Antibody Fv variants against a DUF1330 domain-containing protein from Rhodobacterales

Target sequence: MTATVIALVTLREDQQLALSEYLRVTEPLLKKAGGRVVKRFEINEVIVGHRPARSVVIVEYPDRAAVDSVFESPEYKGIIPVRDIAFADYHVSIVET

Starting Fv: VH: EVQLVQSGAEVKKPGESLKISCKGSGYNFARSNVGWVRQMPGKGLEWMGMINVGSSYTRYSPSFQGQVTISADKSITTAYLQWSSLKASDTAMYYCARTSFLSDGMGMDPWGQGTLVTVSS VL: DIVMTQTPLSSPVTLGQPASISCRSSQSLLNILQIEELSWLQQRPGQPPRLLIYKASSRASGVPDRFSGSGAGTDFTLKISRVEAEDVGVYYCMQAYQFPWTFGGGTKVEIK

The site centred on the target helix running from Q16 to K31, with the preceding loop and the strand residues R40 and E42 alongside. VH covered the loop and the start of the helix, while VL lay farther along the helix, and both reached R40. Binder residues are marked VH or VL, and unmarked residues are the target's; numbering is sequential along each chain. Every structure and effect on binding here came from computation, not experiment.

1. Consider VH F101→I, in CDR-H3, where the phenylalanine lay against L11, E13, Q16 and L19. Predicted affinity rose relative to the start, and this became the running best. Isoleucine gave up L19 but kept the other contacts, including a main-chain hydrogen bond to E13. A smaller side chain may have let its neighbours settle, since the VH S100 backbone now bonded to Q16 and VL L33 reached L11.

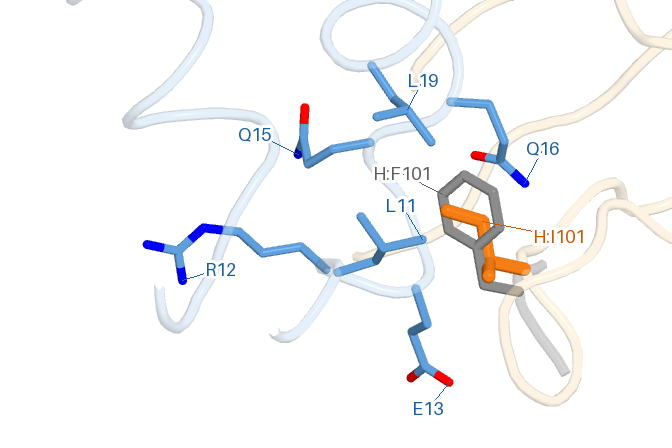
VH F101→I near L11, E13, Q16 and L19, with the old side chain gray, the new one orange and target residues blue. Dashes in these pictures mark polar contacts in a single prediction; the text follows the consensus of the predictions, so the two can differ.

2. VH S103→R replaced a CDR-H3 serine hydrogen-bonded to R54. Introducing it gave essentially no shift in predicted binding, and it was not kept. The arginine formed a salt bridge with E42 but also lay against the positive R54, so attraction and repulsion may have cancelled.

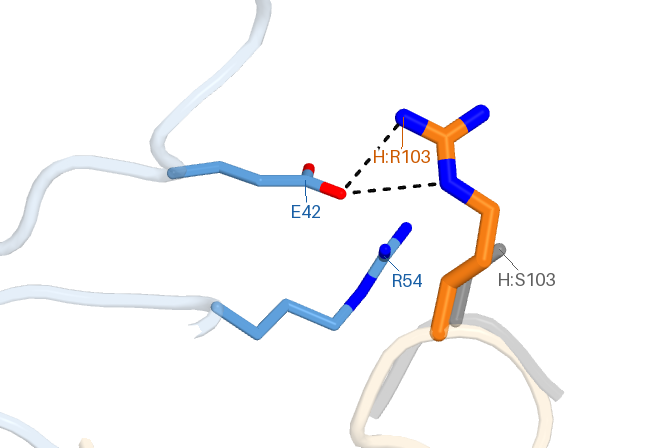
VH S103→R beside E42 and R54.

3. This trial combined VH S32→H, VH S100→R and VH I101→Y. The first serine grazed D14, the second bonded to Q16 through its backbone, and the isoleucine met L11, E13 and Q16. The binder bearing all three was predicted to underperform the running best. Arginine paired with E13 and tyrosine reached L19, but VL L33 lost L11 and L23. Restoring a ring may have displaced that leucine, though no change was isolated.

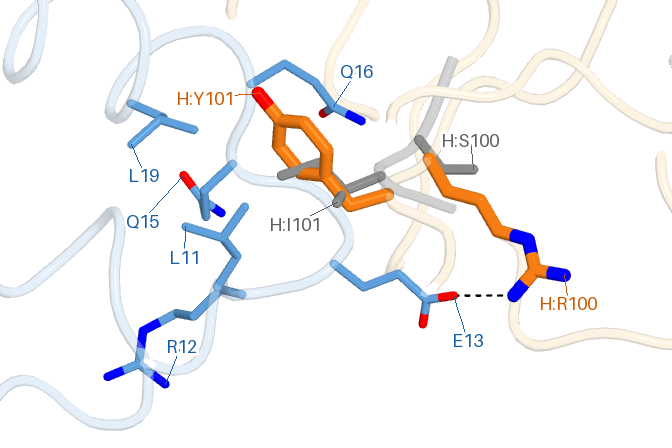
VH I101→Y and VH S100→R near L11, E13, Q16 and L19.

4. VH R31→K, VH N33→D and VL I32→W came together. The arginine brushed D14, the asparagine hydrogen-bonded to Q16 and the D14 backbone, and the isoleucine covered L23, T26, E27 and L30. Modelling placed the variant far below the running best. Aspartate and tryptophan both found new contacts, but VH N52 lost its bond to D14 and VH I101 lost L11. That suggests a shifted VH, with the responsible change uncertain.

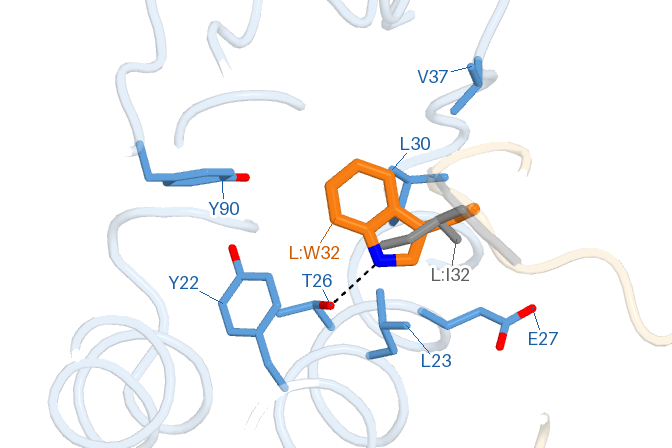
VL I32→W among L23, T26, E27, L30 and V37.

5. Consider VH S32→N, VH R59→L and VL F99→T. The serine skimmed D14, the arginine and phenylalanine both rested on L17, and the ring also met S20. Predicted affinity fell far below that of the running best. The complex could not be modelled reliably, so lost cover over L17 is only a possible explanation.

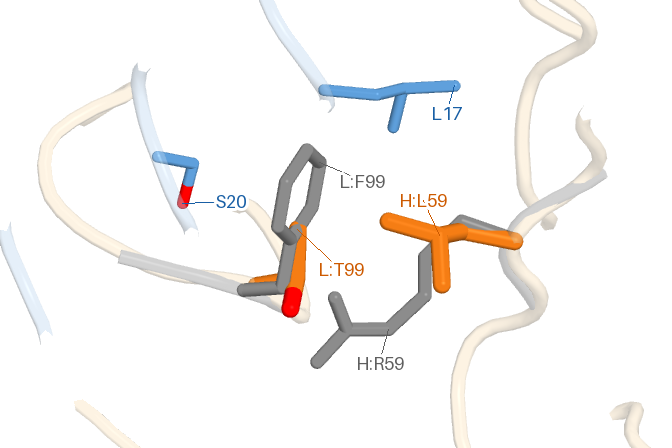
VL F99→T and VH R59→L near L17 and S20, overlaid on the earlier design's pose.

6. VH I101→K replaced the isoleucine lying against L11, E13 and Q16. Introducing it brought a steep decline in predicted binding. No dependable pose emerged, but a charged amine would probably be costly to bury beside L11, even with E13 nearby.

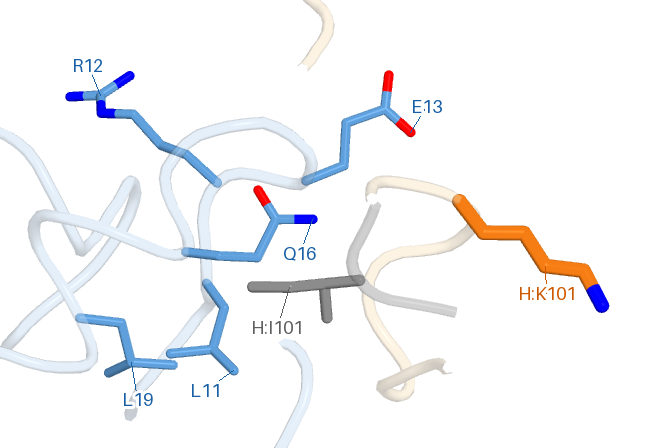
VH I101→K near L11, E13, Q16 and L19, overlaid on the earlier design's pose.

7. VH T99→L altered a CDR-H3 threonine whose backbone hydrogen-bonded to Q16. The binder bearing it was predicted to underperform the running best by a wide margin. Leucine scarcely reached Q16, the bond was gone, and VL F99 came off S20. The base of the loop may have little room for a larger residue.

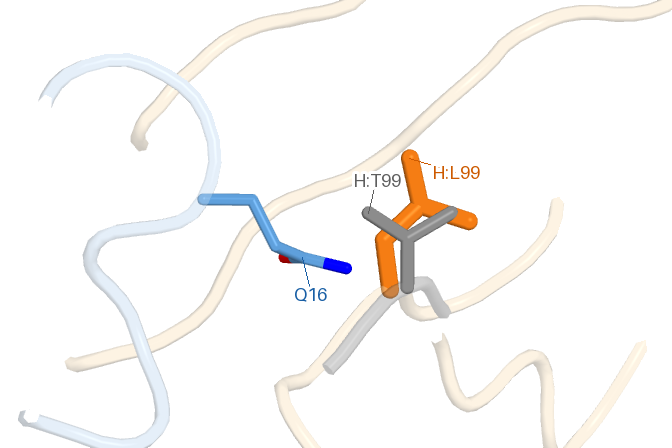
VH T99→L beside Q16.

8. VH N52→L replaced the CDR-H2 amide that hydrogen-bonded to the D14 backbone. The calculation placed it far below the running best. Its placement on the target was uncertain, but a leucine side chain cannot make that bond and would plausibly leave a backbone polar group unsatisfied.

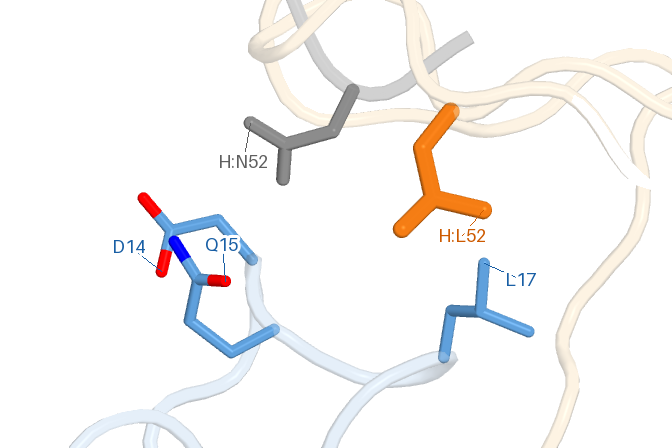
VH N52→L near D14, Q15 and L17.

9. Consider VH G107→T, at a CDR-H3 glycine with no consistent target contact. Predicted affinity rose above that of the running best, and the change was carried forward. Threonine made no consistent contact either, but the adjacent VH M106 gained Q16 and L19. The likely effect was indirect, with a less flexible backbone holding the methionine against the helix.

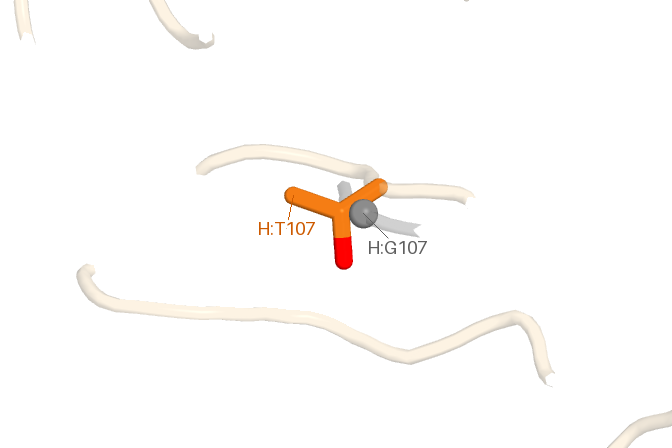
VH G107→T, with no target residue close enough to draw.

10. VL Q34→G removed a CDR-L1 side chain resting on V37 and R40. Introducing it improved predicted binding, giving a new running best. Glycine hardly met either residue, and VL L33 lost its backbone bond to R40, but VH D104 now pressed against R40 and VL Y97 against E27. Removing the glutamine may have made room for R40 to sit against its aspartate partner.

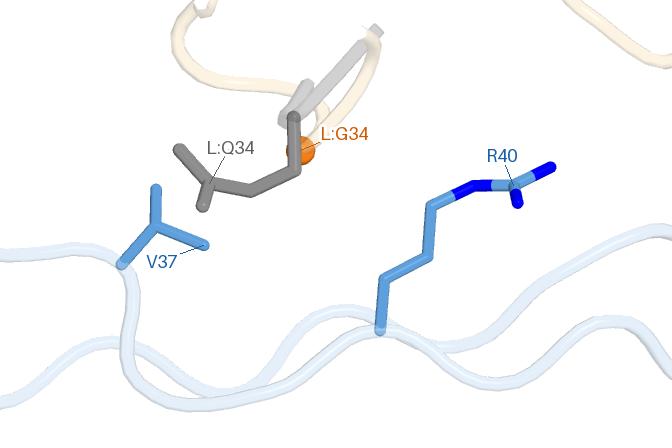
VL Q34→G beside V37 and R40.

11. This trial combined VH R31→N, VH M50→L and VH T99→Y. In the running best, the arginine formed a salt bridge with D14, the methionine touched Q16 and L17, and the threonine bonded to Q16 through both backbone and side chain. The binder bearing these changes was predicted to underperform badly. The salt bridge and side-chain bond disappeared, leucine held only L17, and VH N33 and VH N52 both released the D14 backbone. Extra bulk at VH position 99 would fit trial 7, but cannot be blamed alone.

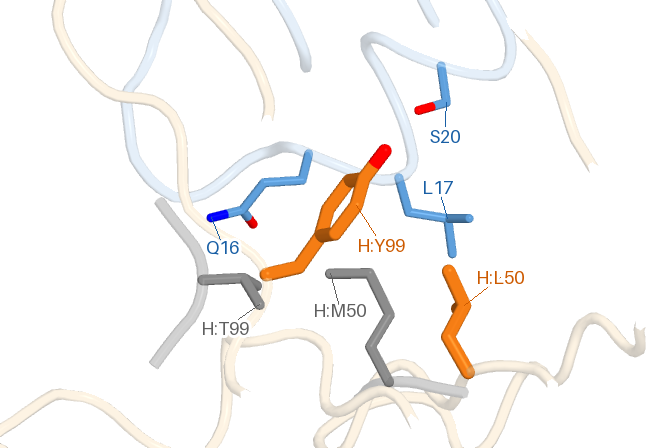
VH T99→Y and VH M50→L near Q16, L17 and S20.

12. VL N31→I replaced a CDR-L1 asparagine lying on L23. Modelling placed it below the running best. Isoleucine still met L23, but VL L33 lost that contact, VH M106 left S20, and VH D104 no longer packed against R40. The branched side chain may have disturbed the loop despite suiting leucine chemically.

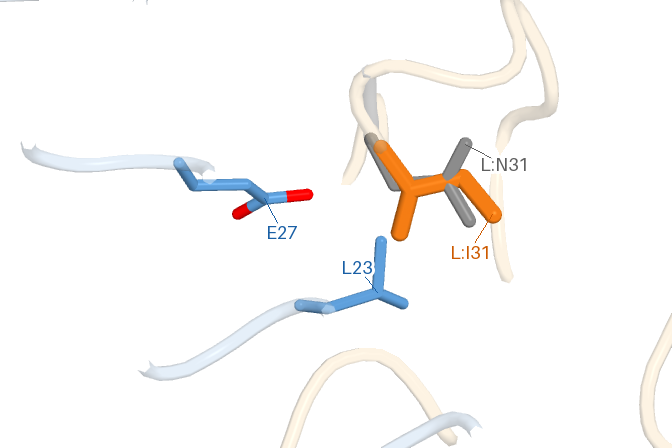
VL N31→I beside L23 and E27.

13. Consider VH Y57→E, VH S103→R and VL I35→V. The tyrosine lay on L17, the serine now only grazed R40 and E42, and the isoleucine leaned on R40. Predicted affinity rose, and all three entered the running best. Glutamate and valine kept their predecessors' contacts, while arginine lay against E42 and bonded to R40 through its backbone, still close to R54. The arginine alone had been neutral in trial 2, on an earlier background, so the gain cannot be assigned to one change.

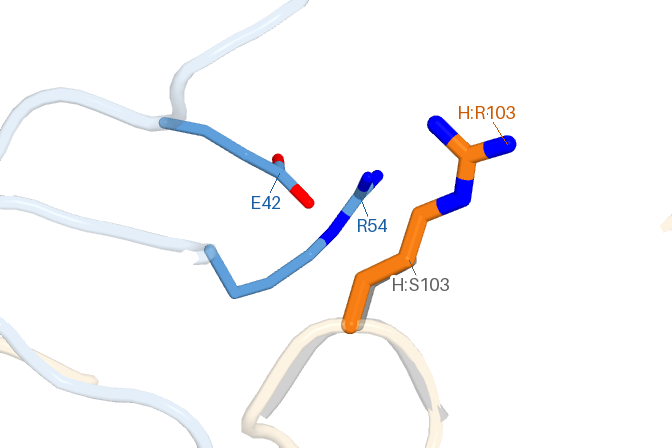
VH S103→R with E42 and R54.

14. VH R31→K exchanged a CDR-H1 arginine that at this stage only brushed D14. Introducing it left predicted binding about level with the running best, so arginine stayed. Lysine formed a salt bridge with D14, perhaps too exposed to add much. This suggests that the other two changes drove the loss in trial 4.

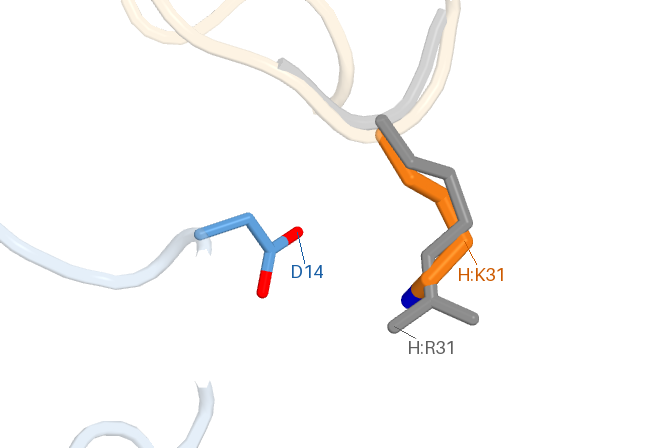
VH R31→K beside D14.

15. VL V35→Q replaced the CDR-L1 valine resting against R40. The binder bearing it was predicted to underperform the running best. Glutamine still touched R40, but VH R103 lost its backbone bond there and VH I101 lost L19. Other CDR-H3 hydrogen bonds appeared, so the contacts do not clearly explain the decline.

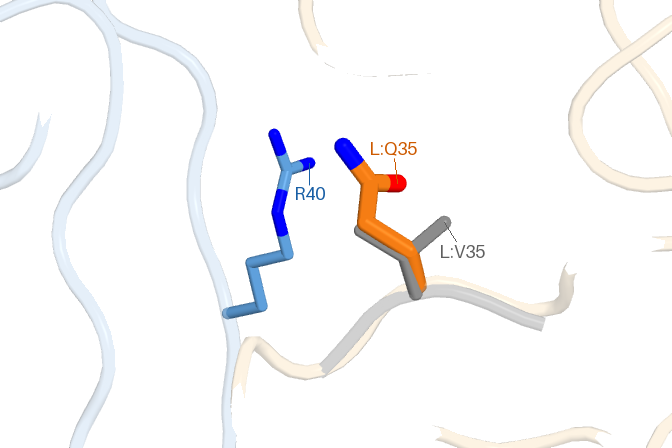
VL V35→Q beside R40.

16. VH I101→H replaced the isoleucine, by now against E13, Q16 and L19. The calculation placed it below the running best. Histidine added L11 and a bond to the R12 backbone, yet packing was lost between VH N33 and Q16, VH D104 and R40, and VH M106 and L19. A ring here again seemed to make contacts at its neighbours' expense.

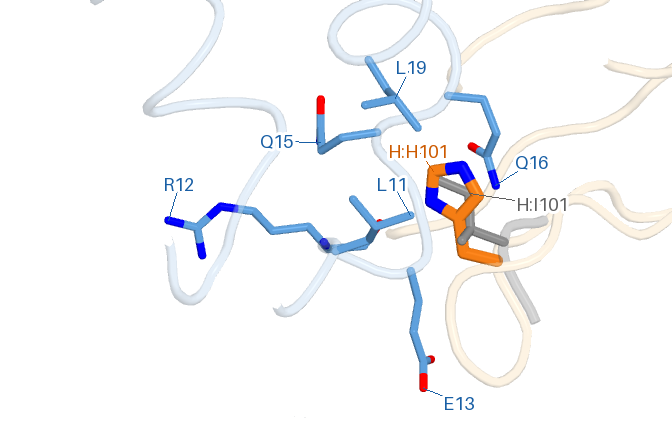
VH I101→H near L11, R12, E13, Q16 and L19.

17. Consider VH E57→D, VH S100→K and VH I101→W. The glutamate lay on L17, the serine skimmed E13 and Q16, and the isoleucine met E13, Q16 and L19. Predicted affinity was lowered relative to the running best. The shorter aspartate scarcely reached L17, lysine only grazed Q16, and tryptophan traded the main-chain bond with E13 for a bond to the R12 backbone. Either loss could have mattered.

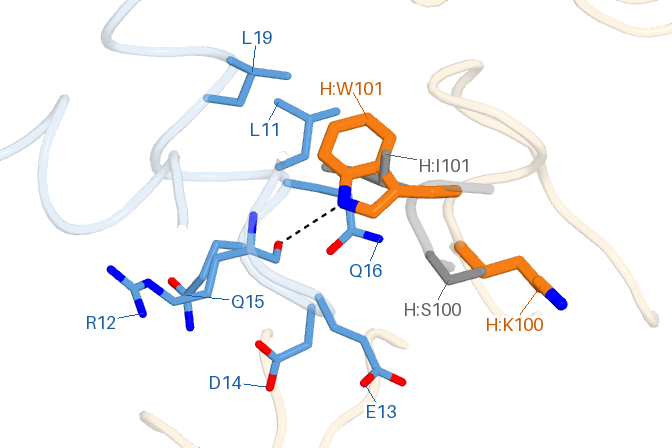
VH I101→W and VH S100→K near L11, R12, E13, Q16 and L19.

The best design overall came from trial 13 and carried VH Y57→E, VH F101→I, VH S103→R, VH G107→T, VL Q34→G and VL I35→V. It was predicted to bind far better than the start, with a confidently modelled interface.

Final Fv: VH: EVQLVQSGAEVKKPGESLKISCKGSGYNFARSNVGWVRQMPGKGLEWMGMINVGSSETRYSPSFQGQVTISADKSITTAYLQWSSLKASDTAMYYCARTSILRDGMTMDPWGQGTLVTVSS VL: DIVMTQTPLSSPVTLGQPASISCRSSQSLLNILGVEELSWLQQRPGQPPRLLIYKASSRASGVPDRFSGSGAGTDFTLKISRVEAEDVGVYYCMQAYQFPWTFGGGTKVEIK

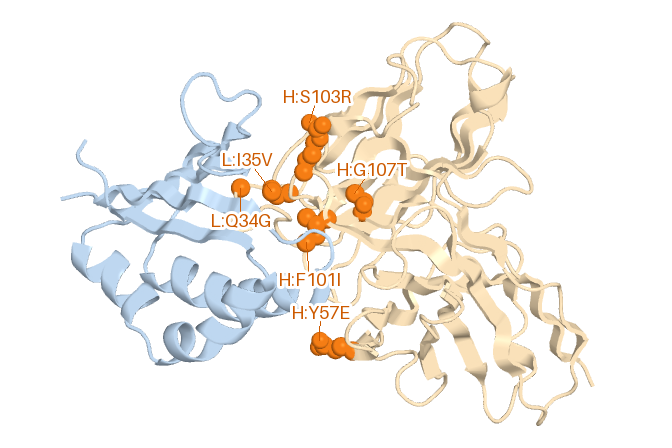
The whole final complex, with the target pale blue, the binder pale orange and side chains that differ from the start as orange spheres.

Around E13, D14 and Q16, the predictions favored small polar side chains that supply hydrogen bonds, namely VH N52, VH T99 and probably VH N33. Beside them, VH position 101 did best with a compact aliphatic residue. Along the helix, the favored design covered L17 with VH M50, VH E57, VH R59 and VL F99, and L23 with VL N31, VL I32 and VL L33, though most of these were never varied alone. It met R40 with the acidic VH D104 and the small hydrophobic VL V35, and E42 with the basic VL K55. Threonine at VH position 107 and glycine at VL position 34 were also favored, apparently for helping other residues to pack. The predictions argued against rings or lysine at VH position 101, bulk at VH position 99, hydrophobic replacements for VH N52 or VL N31, and glutamine at VL position 35. An added salt bridge alone brought no predicted gain.